Tuning a nanobody against APE_0207

The target is APE_0207, a UPF0148 family protein from the archaeon Aeropyrum. The site is a stretch of loops flanked by helices, with a mix of nonpolar and charged side chains.

Target sequence: MGGEGPGSDDIVKKMAQLMMQGAVMLDKTCPADGLPLFKLKTGDVVCPVHGKVVIVASDEEARDVEVEEIIREVRYRAARNVMKGLEEDNVDTVSKWLGVLETAERILAIRRGSRQGQGSVRGEGRESK

Starting nanobody: QVQLQESGGGLVQAGDSLRLSCTTSGSITNFDSMGWFRQAPGEEREFGASIARDGSTYYADSVKGRFTISRDNAKNTVYLQMNSLKAEDTAVYYCAASTFLGRRGSIIRDYWGQGTQVTVSS

Folding the sequences together gives this model.
Amino acid sequence: MGGEGPGSDDIVKKMAQLMMQGAVMLDKTCPADGLPLFKLKTGDVVCPVHGKVVIVASDEEARDVEVEEIIREVRYRAARNVMKGLEEDNVDTVSKWLGVLETAERILAIRRGSRQGQGSVRGEGRESK
Amino acid sequence: QVQLQESGGGLVQAGDSLRLSCTTSGSITNFDSMGWFRQAPGEEREFGASIARDGSTYYADSVKGRFTISRDNAKNTVYLQMNSLKAEDTAVYYCAASTFLGRRGSIIRDYWGQGTQVTVSS
């Protein structure tokens, strides 16, 4: 399945084209090539080289990873929407998205703690059962 | 519990070279790709370079020809050789690794280091 297309300089062009079309670069990389993933206005997530990413996994693992992926995306978008609200001098937009950002950070922190608790059922903090 | 640790950053002059290292706490072969991103103050994090499991490499246009990514599996380390440095290369450089989860290979997990500062003075 080699993908050594002759347009290797086309990668930069593809990334720029996605951003010009309004795609948002994510804090995620494609394991096939290490390139950043992009979220399109349609909601699709794409790799510049491999196109649309389709996640197929066991229901259990997929759900855990999908939740974390969703929360990380919420965090990123909340920060951008705060900036958009600032540009428009819209206090309501800024306030709402700051709340979303805080909630996302708290969820990620809780899930990180749960992973540690999973590895040690009798962890500290009296939360181990 | 993967940890990535960057090193090799510092203050250099324009035109100088610098080599960044990123060492993994586990086997580097556990990852499907590794790479370097960078973030200048007040800017979005941007892609620099990456290397896939099969050895394929990718570079942002702004660094192509000046930066070289390489991997040493025996040392669990990825390197970024940065030549002909410019003031515009000043940034915090982050090592990243990414892998598909599970045997079916569709779910993605990535890992990031804490970053190392590179400052290029004119």

Residues are numbered sequentially along each chain, not by an antibody scheme. Every structure and binding outcome here is predicted rather than measured. Each mutant is built on and compared with the template, meaning the best design so far. The starting nanobody, our first template, has no reliably modelled position on the target.

1. What does T99I do in CDR3? It is predicted to leave binding about the same. With either threonine or the more hydrophobic isoleucine, the nanobody finds no convincing placement, so there are no contacts to interpret. The template stays.

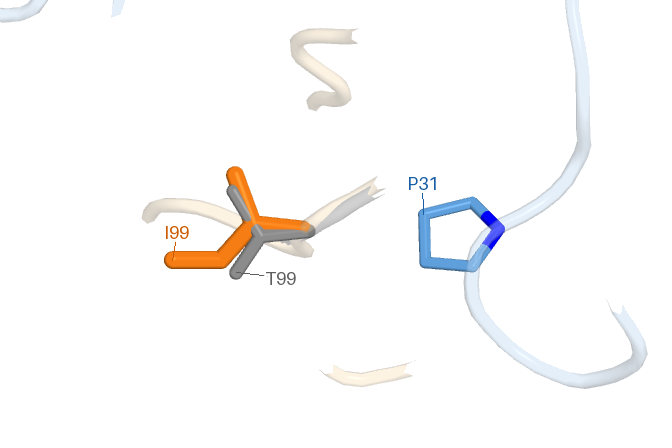
T99I is superimposed near target P31, with the old side chain gray, the new one orange and target residues blue. In every panel, a dashed line is a polar contact in that particular model; the text follows the consensus of the predictions, so the two can differ.

2. What about R104S/I107Y, also in CDR3? This pair is expected to enhance affinity greatly, and it becomes the template. The complex now has a defined arrangement: S104 hydrogen-bonds to target E69 through both backbone and side chain, while Y107 lies against target V54, V56 and V65. An aromatic ring plausibly suits that valine patch, though the two mutations share the credit.

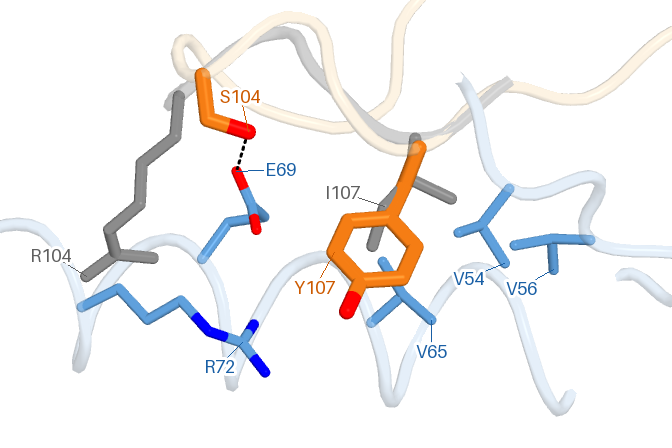
R104S/I107Y is superimposed beside target V54, V56, V65, E69 and R72.

3. How does S104E/R109T fare? Binding is predicted to be impaired, so the template stands. Glutamate at 104 loses the bonds to target E69, perhaps because the acids repel. R109 lies along target V56, A57 and S58 and forms a salt bridge with D59, whereas the short threonine only hydrogen-bonds to the V56 backbone. The nanobody's L101 also slips off target E66.

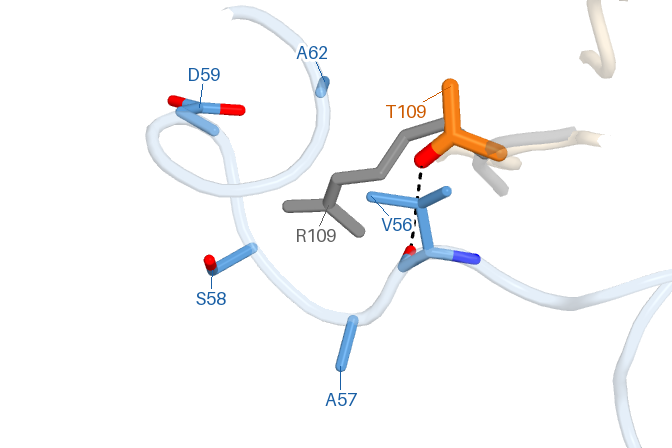
R109T is shown with target V56, A57, S58, D59 and A62.

4. What happens with G55H/F100L? This mutant is expected to reduce affinity sharply and is dropped. In the template, G55 of CDR2 only grazes target G2 and G3, while F100 of CDR3 rests on target P31, A32 and H50. The mutant cannot be placed with confidence. Losing a flat ring against proline and histidine could explain that, but so could replacing a flexible glycine.

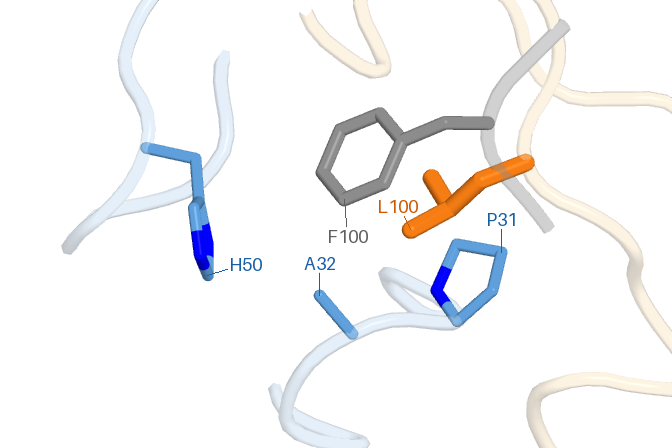
F100L is shown with target P31, A32 and H50.

5. Where does S98A/G105R take CDR3? It is predicted to improve binding and becomes the template. Alanine keeps the serine's packing on target T29 and P31 but gives up a hydrogen bond to the T29 backbone. Arginine, like the glycine it replaces, only brushes target H50 and V53, and now A32 too. These contacts do not explain the gain.

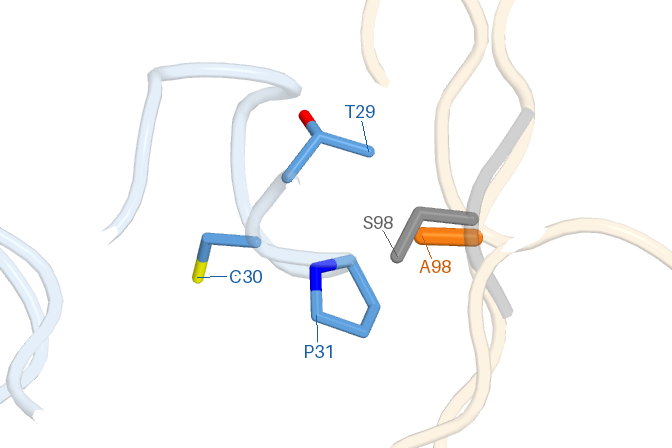
S98A is shown with target T29, C30 and P31.

6. What is the effect of Y58F in CDR2? Predicted affinity hardly moves, and the template is kept. Without its hydroxyl, the ring still meets target I11 and D33 but leaves G5 and P6. The neighboring T57 loses a backbone hydrogen bond with target G3. These contacts with the target's N-terminal tail appear dispensable.

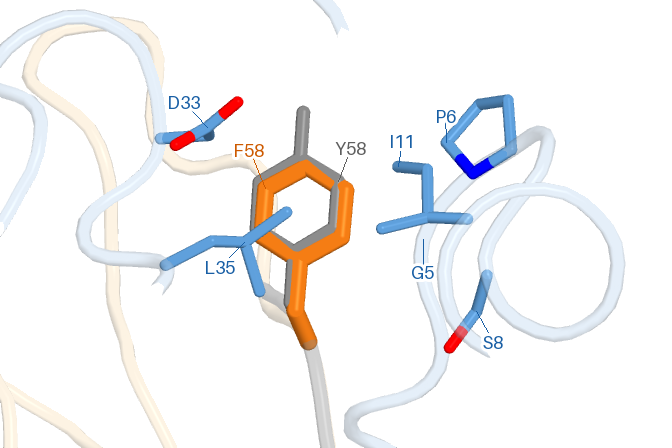
Y58F is shown with target G5, P6, S8, I11, D33 and L35.

7. And Y58N/S104R? This mutant is expected to reduce affinity and is set aside. Asparagine trades the ring's packing, including that on target I11, for a hydrogen bond to the backbone of target D33 and contact with L35. Arginine replaces the serine's hydrogen bonds to target E69 with a salt bridge, but it presses against the like-charged target R72. Either the lost ring or the repulsion could be responsible.

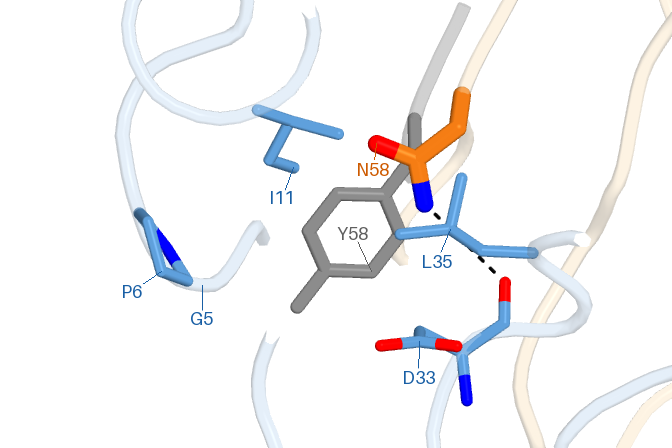
Y58N is shown with target G5, P6, I11, D33 and L35.

8. How does CDR3 respond to I108L/D110N? The pair is predicted to impair binding, leaving the template in place. Leucine preserves the isoleucine's packing on target P31, V53 and I55 and its backbone bonds with V54 and V56, and adds contact with L37. Asparagine hydrogen-bonds to target T29 but, being neutral, loses the aspartate's salt bridge with target K28. That missing charge seems the likelier cause.

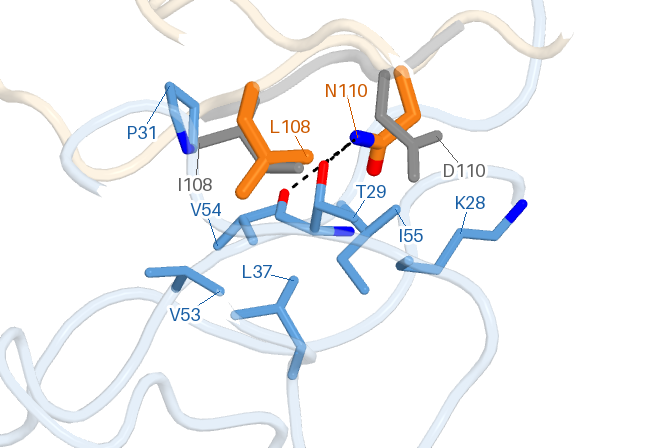
I108L/D110N is shown with target K28, T29, P31, L37, V53, V54 and I55.

9. What comes of Y59E/R103T? Little change in affinity is expected, and the template carries on. Y59 in CDR2 just skims target S8, and glutamate finds no lasting partner. In CDR3, threonine swaps the arginine's salt bridge with target E73 for a hydrogen bond. It also removes a positive charge near target R77, which may offset the loss.

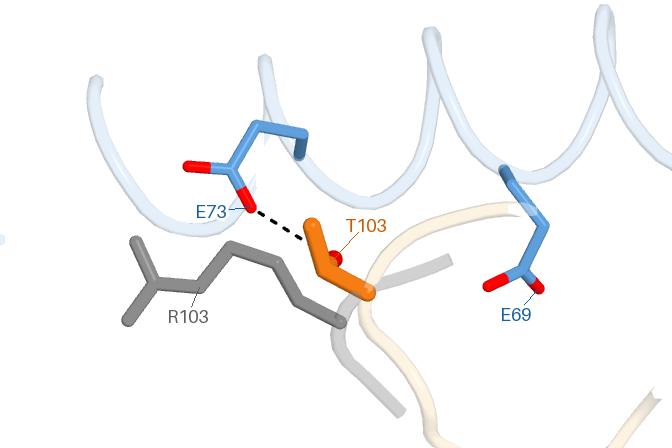
R103T is shown with target E69 and E73.

10. What does L101M/G102K do to CDR3? Binding is predicted to be severely impaired, and neither mutation is kept. Methionine covers target V56, A62 and V65, as leucine does, but misses E66. G102 sits lightly against target E69, yet lysine forms no stable contact there, and the nanobody's S104 loses its bonds to E69. The loop may need glycine to hold its shape.

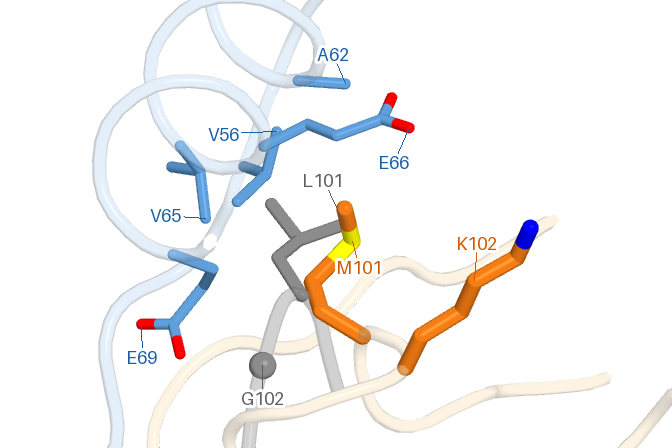
L101M/G102K is shown with target V56, A62, V65, E66 and E69.

11. How about T57W/S106D? Affinity is expected to stay roughly level, so the template is unchanged. In CDR2, tryptophan exchanges the threonine's hydrogen bonds to target G3 for packing on E4 and G5. In CDR3, aspartate keeps the serine's bond with target V54. That bond joins two backbones, which probably explains why the swap is tolerated.

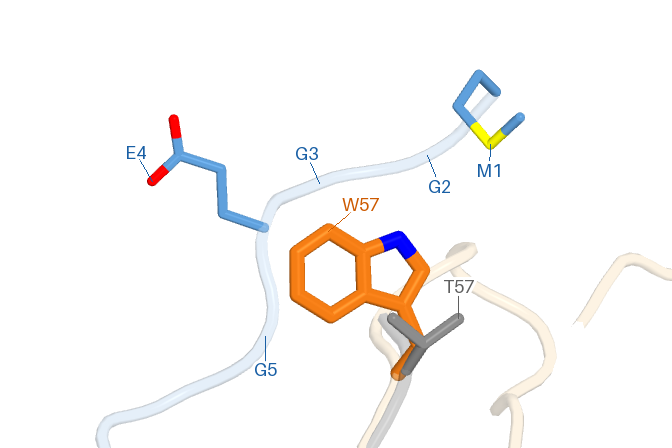
T57W is shown with target M1, G2, G3, E4 and G5.

12. What follows from S56K/L101E? We expect reduced affinity, and the mutant goes no further. S56 in CDR2 has only glancing contact with target G3 and G5, and lysine makes no persistent contact. Glutamate at 101 retains target V56 and A62 but loses the leucine's hold on V65 and E66. An acid is probably a poor match for a nonpolar patch with an acidic rim.

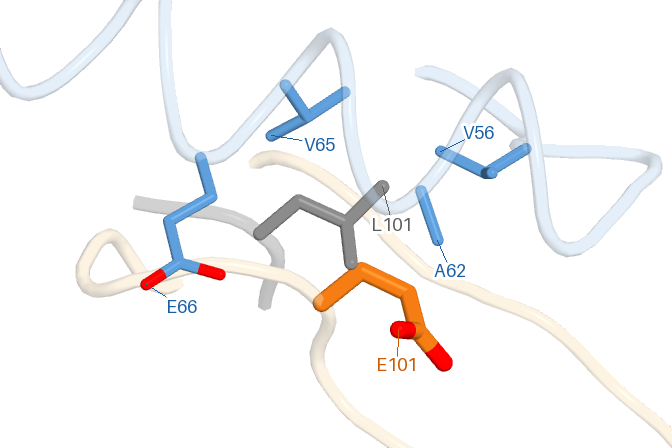
L101E is shown with target V56, A62, V65 and E66.

13. What does D110S do on its own? It is expected to reduce affinity substantially, so the template keeps its aspartate. Serine still touches target K28 but loses both the salt bridge and the hydrogen bond to the target's T29 backbone. The nanobody's R45 and A98 also lose their packing on target D27 and T29, respectively. Together with the asparagine in mutant 8, this suggests that both charge and reach matter here.

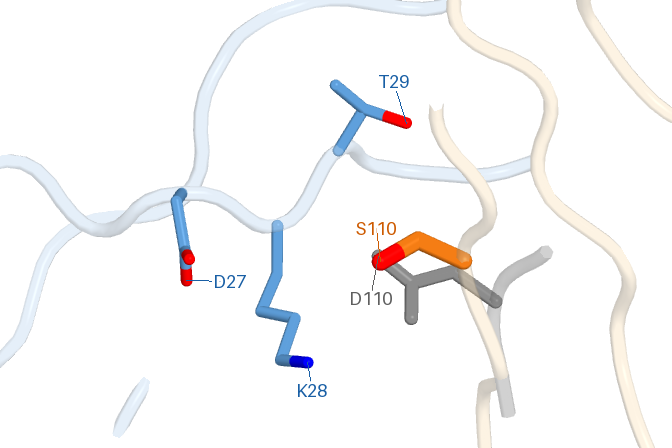
D110S is shown with target D27, K28 and T29.

14. What about L101Y/R109Y in CDR3? The two tyrosines are predicted to impair binding heavily and are discarded. No dependable complex emerges, so we can only reason from the template. A ring may be too bulky for the leucine's seat among target V56, A62, V65 and E66, and tyrosine cannot reproduce the arginine's salt bridge with target D59.

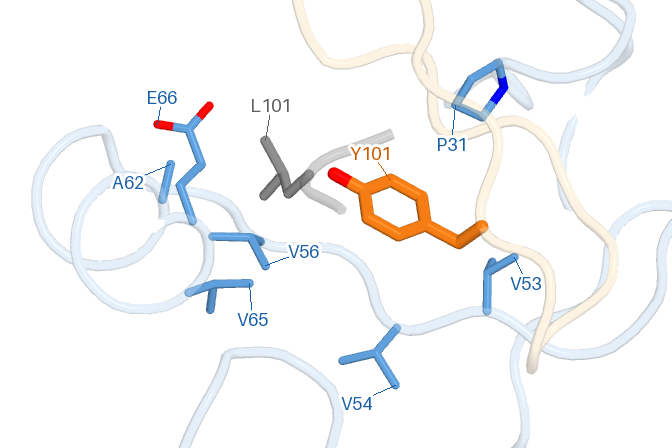
L101Y is superimposed beside target P31, V53, V54, V56, A62, V65 and E66.

15. How does S33V in CDR1 fare? It is predicted to improve binding and becomes the template. Serine hydrogen-bonds to the backbone of target C30 and P31, whereas valine packs on T29 and P31. The framework contacts shift too: F37 moves from target T29 and P36 to D27 and K28, F47 leaves target L35, and R45 gains a salt bridge with target D27. The gain may reflect this reseating as well as the nonpolar fit.

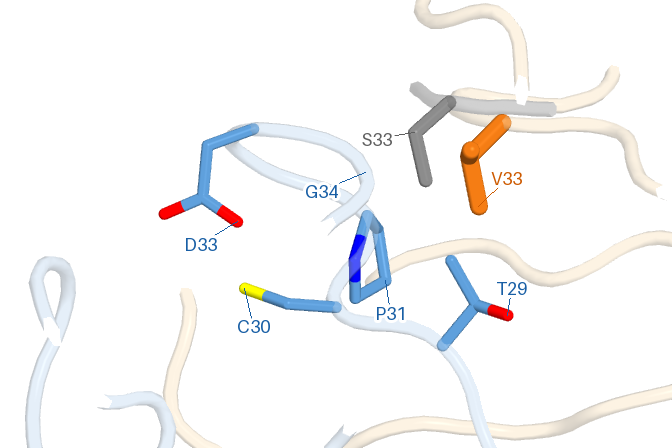
S33V is shown with target T29, C30, P31, D33 and G34.

The best design overall is mutant 15, which carries S33V/S98A/R104S/G105R/I107Y. Its interface is confidently modelled, and it is expected to bind far better than the starting nanobody.

Final nanobody: QVQLQESGGGLVQAGDSLRLSCTTSGSITNFDVMGWFRQAPGEEREFGASIARDGSTYYADSVKGRFTISRDNAKNTVYLQMNSLKAEDTAVYYCAAATFLGRSRSYIRDYWGQGTQVTVSS

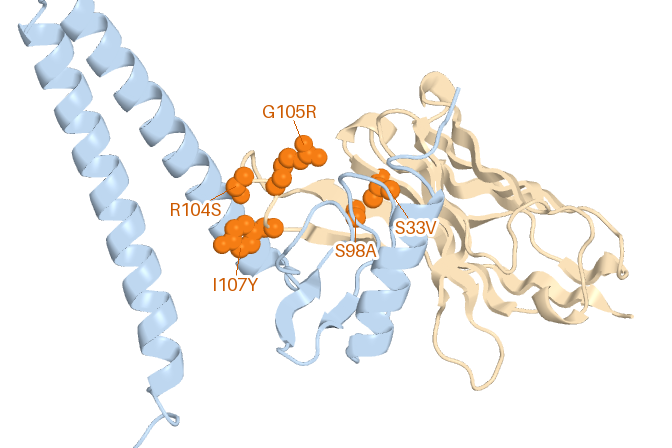
The whole final complex is shown with the target pale blue, the nanobody pale orange and side chains that differ from the start as orange spheres.

So what does this target want? The predictions favor an interface led by CDR3, with the backbone of nanobody residues 106 and 108 pairing with target V54 and V56. Around that pairing they favor nonpolar side chains: L101 and Y107 on the patch containing target V56 and V65, and V33, F100 and I108 around target P31.

At the edges, the predictions favor matched polar partners: the nanobody's D110 for target K28, R109 for D59, framework R45 for D27, and a small S104 for E69. The evidence is most direct for V33 and D110, since each was tested by a single mutation. Nanobody positions 57, 59 and 103 and the side chain at 106 look more forgiving, and either tyrosine or phenylalanine serves at 58.

The predictions argue against removing the charge at 110. Less certainly, because these mutations came in pairs, they also argue against long charged residues at 104, acidic or bulky ones at 101, and giving up F100, G102 or R109.